Mutating a nanobody against a RelE/StbE family toxin

The starting design is a 124-residue nanobody (VHH) that rests its CDR2 and CDR3 loops against a RelE/StbE family addiction module toxin. Every structure and binding effect described here is computed, and nothing has been measured.

Target sequence: MLNAEYTKAFQRDIKRLKRKHVDFTELKNVIRLVLEDTDEAKETLRRRHRAHRLQGGEWERVVECHVGNAGDWLAVWIREDGTAWFLRTGTHEEIFGN

Starting nanobody: DVQLVESGGGLVQPGGSLRLSCAASGFTSSIAVMSWFRQAPGKEREFIGAIIIRFNFIYYAVSEKGRFTISRDNSKNTLYLQMNSLRPEDTAVYYCAAAPRVGSLSDESSYDYWGQGTLVTVSS

A model of the two together, with the target as the first chain:
Amino acid sequence: MLNAEYTKAFQRDIKRLKRKHVDFTELKNVIRLVLEDTDEAKETLRRRHRAHRLQGGEWERVVECHVGNAGDWLAVWIREDGTAWFLRTGTHEEIFGN
Amino acid sequence: DVQLVESGGGLVQPGGSLRLSCAASGFTSSIAVMSWFRQAPGKEREFIGAIIIRFNFIYYAVSEKGRFTISRDNSKNTLYLQMNSLRPEDTAVYYCAAAPRVGSLSDESSYDYWGQGTLVTVSS
Repeated sequence: MLNAEYTKAFQRDIKRLKRKHVDFTELKNVIRLVLEDTDEAKETLRRRHRAHRLQGGEWERVVECHVGNAGDWLAVWIREDGTAWFLRTGTHEEIFGN
Repeated sequence: DVQLVESGGGLVQPGGSLRLSCAASGFTSSIAVMSWFRQAPGKEREFIGAIIIRFNFIYYAVSEKGRFTISRDNSKNTLYLQMNSLRPEDTAVYYCAAAPRVGSLSDESSYDYWGQGTLVTVSS
């Protein structure tokens, strides 16, 4: 089971989402699966949440997934040294947009 | 190709400070991650910390908490290492590294481009 760290950027994203009154149930489930770090949890992230690596290296290093089935909502994290660092959460435009 | 040039090394007394710079040139738009490593005489190269540029995410080696700070110039071609409260054990050649994709941050094999290094000597 991984340790969890939440970047300042992720915390700001959470505040933005709270102001929009979104339901955090699915994001909490994604976080739980990431921290669990079992083969079953990874398969669930892949199948249910379409988890995939963002750039080069192992798919688990910088990963994005879809939080829910409705709308455009992503979570982004990196795994390093037994810790999951949650980097961003929000729409494609909010995370990657220019 | 990318070229990396470190600067700012030198002789400093224990308790002193130095700021190292790493200037990147060439095809720098391809760089996804930059890092600092160091190698003391007779020792293996040691990871200090890295930045994932897209997310402005800075990750430090567990052993380097509190004394070293990594930053990057907003004009995006220079990585810095601010070193405070220097000790003789910090004497090493300090290397800048970069890669076009994110692998394991602390593994030197993840980095494609390396500078020649800058020597820091901390002497009482």

Numbering is sequential along each chain and follows no antibody scheme. In CDR2, binder Phe55 sits in a largely hydrophobic patch formed by target Leu54, Val62, Val76, Leu87, Arg88 and Phe96. Beside it, binder Arg54 leans on target Phe96, and binder Phe57 covers target Thr7, Trp85 and Leu87. Binder Tyr59 lies against target Glu80 and Trp85 and hydrogen bonds to target Asp81.

CDR3 makes the more polar contacts. Binder Ser104, Ser106 and the backbone of Leu105 hydrogen bond to target Glu80. Binder Leu105 also rests against target Ile78 and Glu80, while binder Val102 touches target Val62. Each mutant is made from, and compared with, the best design so far, called the incumbent. All mutations are in the binder.

1. The first mutant combines p.Phe55Tyr, in the hydrophobic patch, with p.Leu105Ile, where the leucine meets target Ile78 and Glu80. Computed binding goes down, and the starting design remains the incumbent. No reliable pose emerges, so the new contacts are unknown. A hydroxyl may be costly to bury among nonpolar groups, and isoleucine's branch near the backbone may fit less well, but the two effects cannot be separated here.

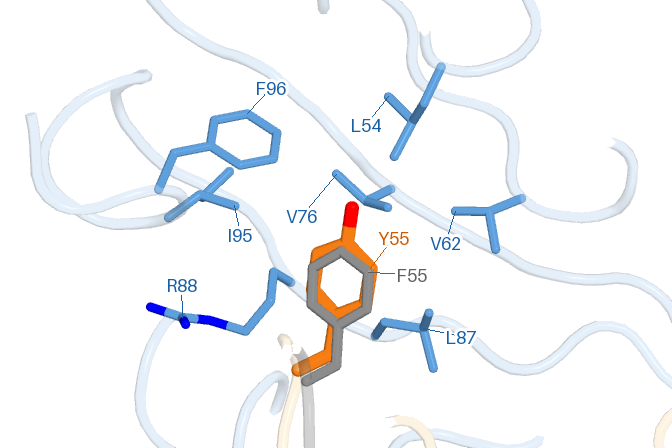
The p.Phe55Tyr site, with the old side chain in gray, the new one in orange, and target residues including Leu54, Val76, Leu87 and Phe96 in blue. Here and below, any dashes link polar atoms that lie close in one sampled model; the text counts only contacts that most of the models share.

2. With p.Phe57Ser, a small polar side chain replaces the CDR2 ring that covers target Thr7, Trp85 and Leu87. The result is a drop in computed binding, and the incumbent stays. The mutant cannot be placed on the target with confidence. Presumably the ring provides packing that nothing else in this version of the nanobody makes up for.

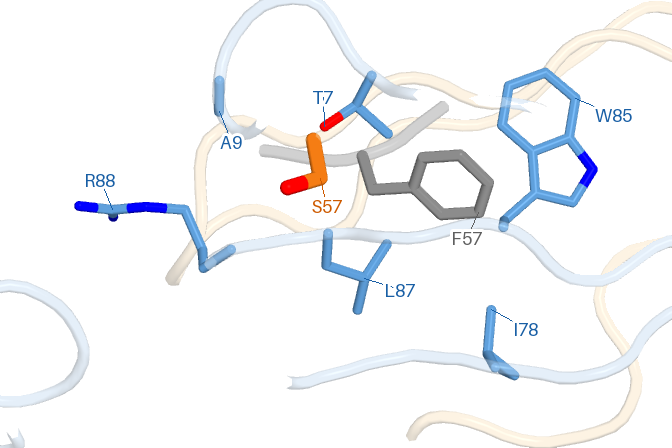
The p.Phe57Ser site with nearby target residues, including Thr7, Trp85 and Leu87.

3. In CDR1, p.Ala32Asn changes an alanine that has no consistent contact with the target. Computed binding is essentially unchanged, and the mutation is not kept. The asparagine does reach target Trp59, so a longer side chain can span the gap. Perhaps resting a polar amide on that ring gains about as much as it costs in lost hydration.

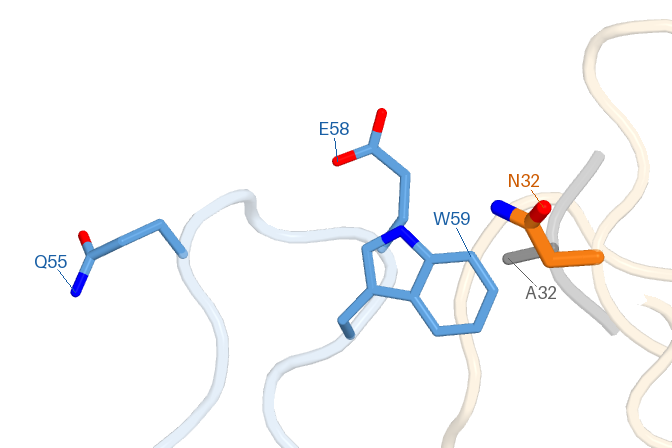
A view of p.Ala32Asn with target Gln55, Glu58 and Trp59.

4. The mutation p.Phe55Glu puts a carboxylate where the ring lies among target Leu54, Val62, Val76, Leu87 and Phe96. Computed binding goes down sharply, leaving the incumbent in place. There is no trustworthy pose to inspect. The likely problem is that glutamate gives up the broad nonpolar surface of the ring and brings a charge that is expensive to remove from water, even with target Arg88 nearby.

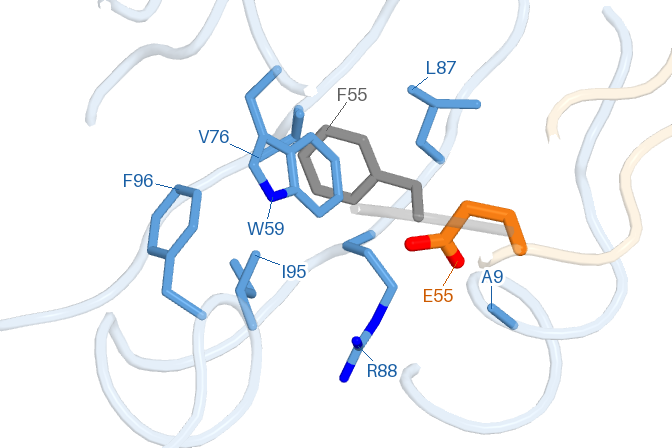
The p.Phe55Glu site among target residues including Val76, Leu87, Arg88 and Phe96.

5. In CDR3, p.Leu105Asn replaces the leucine touching target Ile78 and Glu80 with a polar residue of similar size. A large fall in computed binding follows, and the mutant is discarded. Its placement is too uncertain to give contacts. Since asparagine could in principle make the same backbone hydrogen bond to target Glu80, the loss probably comes from the side chain, through weaker nonpolar packing or a changed loop shape.

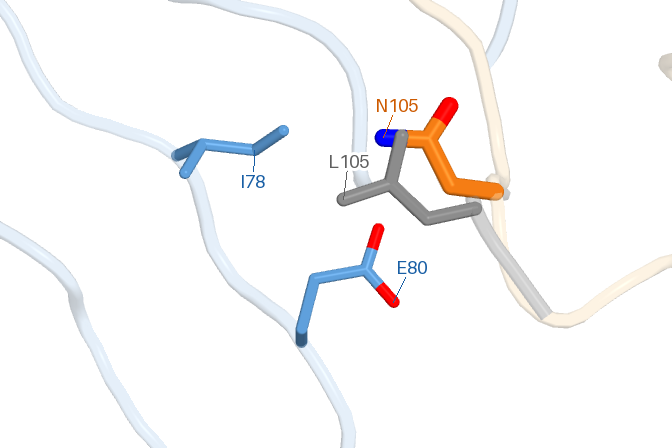
A close-up of p.Leu105Asn with target Ile78 and Glu80.

6. At the same position, p.Leu105Trp exchanges the leucine against target Ile78 and Glu80 for a large aromatic group. Computed binding goes down, so leucine stays. Again the pose is unresolved. Tryptophan does less harm than asparagine, which suggests that nonpolar character helps here but that size and shape matter too.

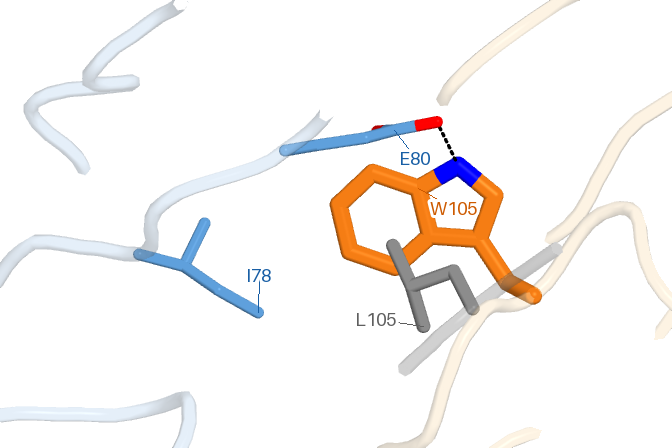
Target Ile78 and Glu80 beside the p.Leu105Trp site.

7. The mutation p.Phe57Tyr adds a hydroxyl to the ring lying on target Thr7, Trp85 and Leu87. This sends computed binding far down, and the incumbent holds. Without a dependable pose the cause is a guess, but the ring's tip may have neither room nor a partner for the hydroxyl. A substitution that looks conservative costs more here than cutting the side chain back to serine.

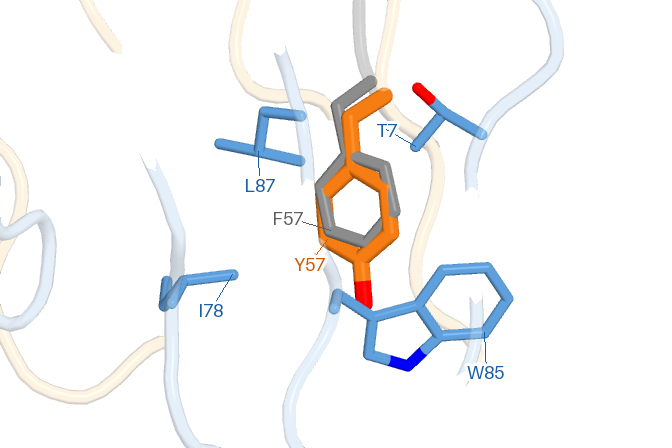
The p.Phe57Tyr site with target Thr7, Ile78, Trp85 and Leu87.

8. This mutant pairs p.Phe55Tyr, in the hydrophobic patch, with p.Ser106Arg, where the serine hydrogen bonds to target Glu80 through both side chain and backbone. Computed binding goes down, and neither mutation is kept. The tyrosine still touches target Leu54, Val76, Leu87 and Phe96 but loses Val62 and Arg88. The arginine keeps the backbone bond and forms a salt bridge with target Asp81, while the side-chain bond to target Glu80 disappears, as does the bond from binder Ser104. The new charge pair apparently does not repay these losses, though neither mutation can be blamed alone.

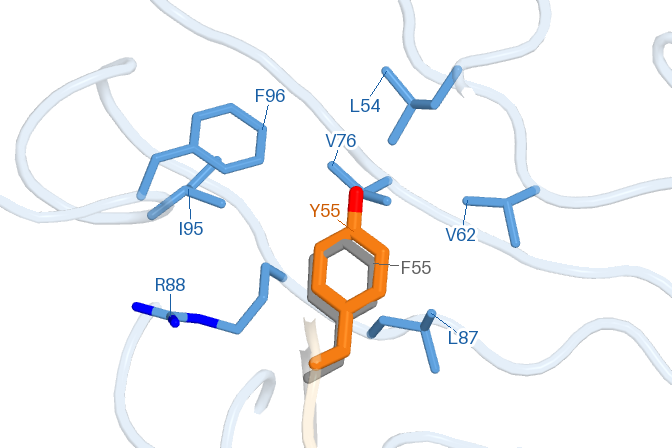
The p.Phe55Tyr mutation in this pair, with target residues including Leu54, Val62, Arg88 and Phe96.

9. Near the base of CDR3, p.Ala99Ser adds a hydroxyl to a residue with no lasting target contact. Computed binding stays about level, and alanine is retained. The serine does not engage the target either, so the small change seems simply to be tolerated.

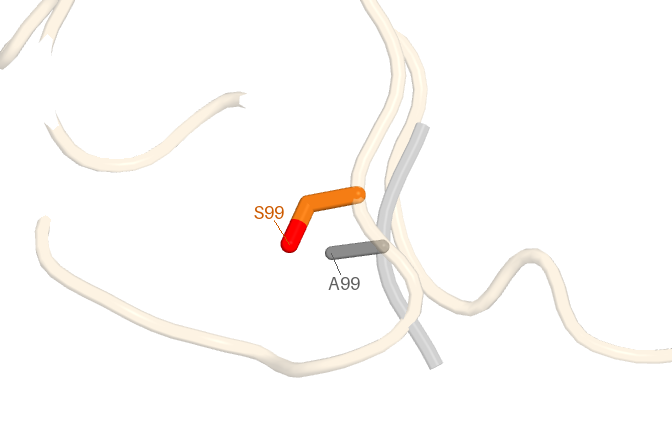
The p.Ala99Ser site, with no target residue close enough to draw.

10. In CDR2, p.Ile58Val trims one carbon from a side chain that makes no regular contact with the target. Computed binding goes up, and this mutant becomes the incumbent. Valine also stays off the target, so its contacts do not explain the gain. An indirect effect on how the loop sits is possible.

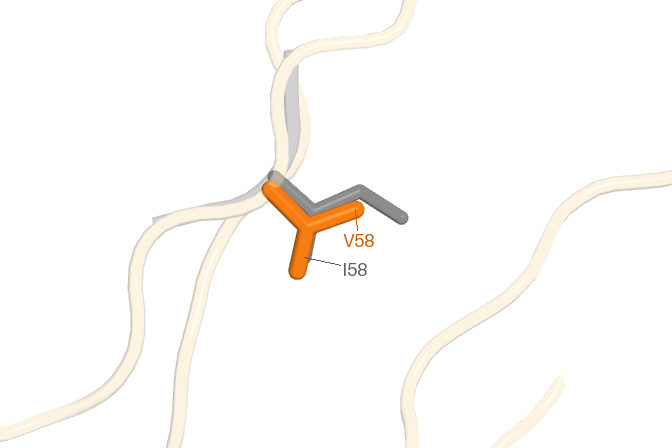
A close-up of p.Ile58Val, which has no target residue near enough to show.

11. On the Val58 background, p.Ala32Arg is combined with p.Ala99Ser. In this incumbent, binder Ala32 touches target Glu58 and Trp59, while binder Ala99 remains off the interface. Computed binding moves down, and the pair is dropped. The arginine lies against the same target residues without forming a salt bridge, and the serine finds no target partner. An unpaired charge at the interface could be a cost, but the contacts do not show which mutation is responsible.

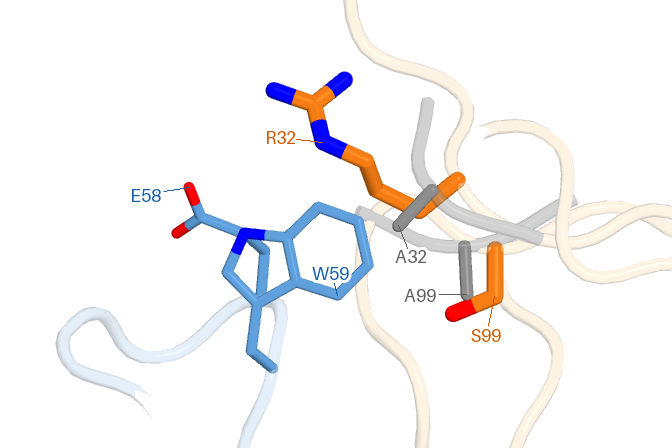
The p.Ala32Arg and p.Ala99Ser mutations with target Glu58 and Trp59.

12. Here p.Phe57Ser removes the ring on target Thr7, Trp85 and Leu87, while p.Ser104Phe replaces a serine that hydrogen bonds to target Glu80. Computed binding goes up by a wide margin, and both mutations join Val58 in the incumbent. Binder Ser57 still touches target Thr7 and Leu87 and now hydrogen bonds to the backbone of that leucine. Binder Phe104 lies against target Arg61 and Glu80, whose side chains offer aliphatic stretches for a ring to cover. Elsewhere, binder Ile52 reaches target Leu87, binder Phe55 reaches target Ile95, and framework Tyr60 of the binder meets target Trp85. In exchange, binder Tyr59 loses its bond to target Asp81, and binder Val102 loses its contact with target Val62 and its backbone bond with target Arg61. The nanobody appears to reseat itself. Since p.Phe57Ser alone is unfavorable in the starting design, its value probably depends on Phe104, Val58 or both.

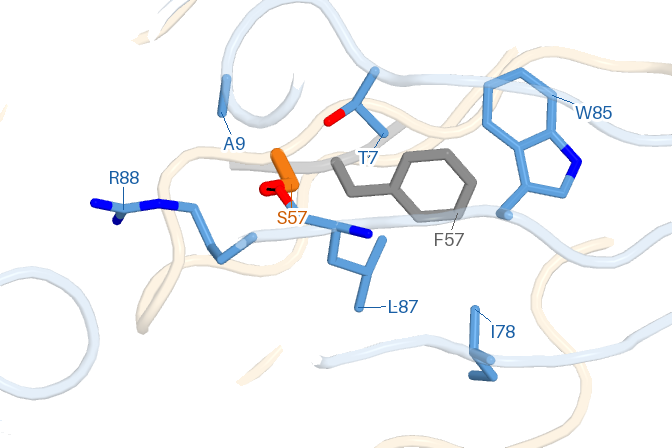
The p.Phe57Ser mutation in this pair, with target residues including Thr7, Ile78, Trp85 and Leu87.

13. The next mutant carries p.Arg54Ile, at a residue now resting on target Trp59 and Phe96, and p.Ser57Phe, which reverts the serine bonded to the backbone of target Leu87. Computed binding goes down steeply, so the incumbent is unchanged. Isoleucine keeps the arginine's aromatic partners, and the restored ring regains target Trp85 but cannot make the hydrogen bond. Binder Leu105 again packs against target Ile78 and Glu80, while the contacts just gained by binder Ile52, Phe55 and Tyr60 vanish. The bulky ring may push the nanobody back toward its earlier seating, although the isoleucine could share the blame.

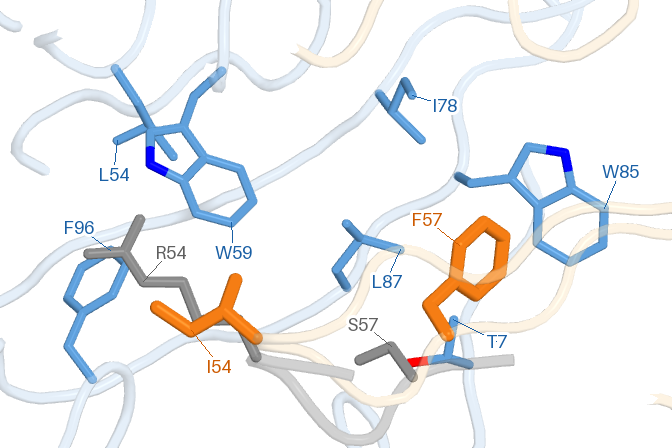
The p.Ser57Phe and p.Arg54Ile sites with target residues including Trp59, Trp85, Leu87 and Phe96.

14. Now p.Ala32Arg is made alone, at an alanine that touches target Trp59 in the current incumbent. Computed binding goes up, and the arginine is carried forward. It lies along target Trp59 and Glu58 and forms a salt bridge with the glutamate, which probably accounts for the gain. That bridge is absent in mutant 11. The altered seating may bring the charges together, but the earlier mutant also carries Ser99, so the comparison is not clean.

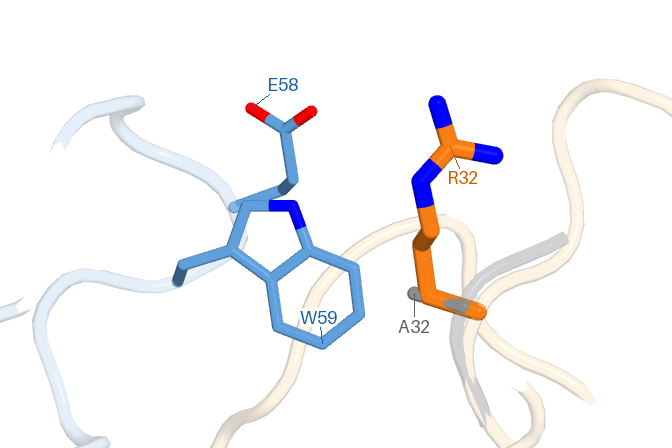
A close-up of p.Ala32Arg with target Glu58 and Trp59.

15. In CDR3, p.Gly103Tyr adds a large side chain to a glycine whose backbone hydrogen bonds to target Arg61. Computed binding falls a long way, and glycine stays. The tyrosine touches target Glu60 and Arg61, but the backbone bond is gone. Glycine probably allows a close approach or a backbone conformation that tyrosine cannot match.

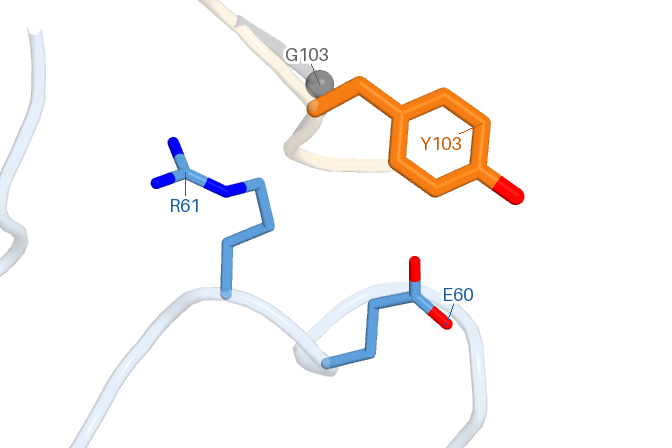
The p.Gly103Tyr site with target Glu60 and Arg61.

16. With p.Arg54Met, an uncharged, flexible side chain replaces the arginine lying on target Trp59 and Phe96. Computed binding holds roughly steady, and the incumbent keeps its arginine. Methionine touches the same rings, suggesting that this position contributes through a long side chain's packing more than through charge.

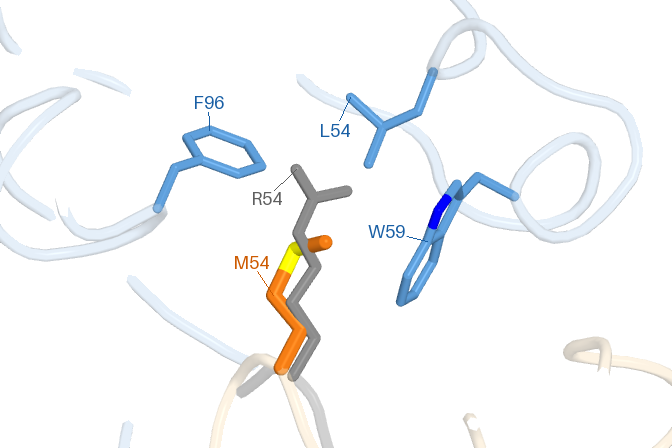
A view of p.Arg54Met with target Leu54, Trp59 and Phe96.

The best design overall is mutant 14, which carries p.Ala32Arg, p.Phe57Ser, p.Ile58Val and p.Ser104Phe. Its computed binding is far above that of the starting design, and its interface is predicted with confidence.

Final nanobody: DVQLVESGGGLVQPGGSLRLSCAASGFTSSIRVMSWFRQAPGKEREFIGAIIIRFNSVYYAVSEKGRFTISRDNSKNTLYLQMNSLRPEDTAVYYCAAAPRVGFLSDESSYDYWGQGTLVTVSS

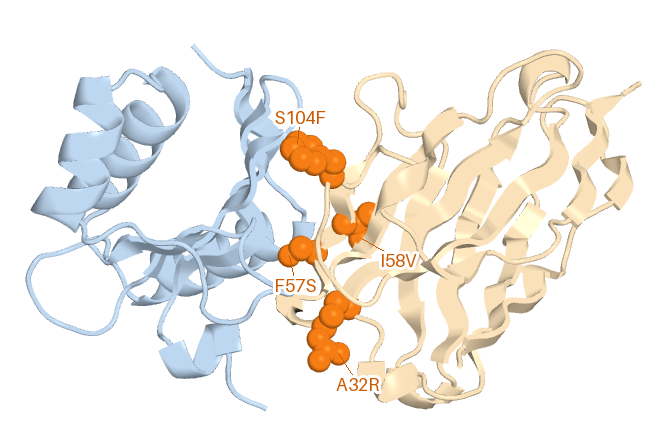
The whole final complex, with the target in pale blue, the binder in pale orange, and the side chains that differ from the start as orange spheres.

Against this target, the predictions favor a phenylalanine at binder position 55, filling the patch around target Leu54, Trp59, Val62, Val76, Leu87, Ile95 and Phe96. Binder Ile52 and a long side chain at 54, arginine or methionine, add packing beside it, and binder Tyr59 and Tyr60 cover target Trp85. Binder Ser57 and Phe104 are favored together, with the serine bonding to the backbone of target Leu87 and the ring lying on target Arg61 and Glu80. In that setting, binder Arg32 adds a salt bridge to target Glu58. Binder Val58 is preferred to isoleucine for reasons the contacts do not reveal.

In CDR3, the predictions favor keeping the hydrogen bonds from binder Gly103 to target Arg61 and from binder Leu105 and Ser106 to target Glu80. They argue against glutamate at binder position 55, tyrosine at 57 or 103, and asparagine or tryptophan at 105. Tyrosine at 55 also looks unfavorable, though it appears only in double mutants. Most of these warnings come from the starting background, and the results at binder positions 32 and 57 show that a mutation can fare differently once other residues change.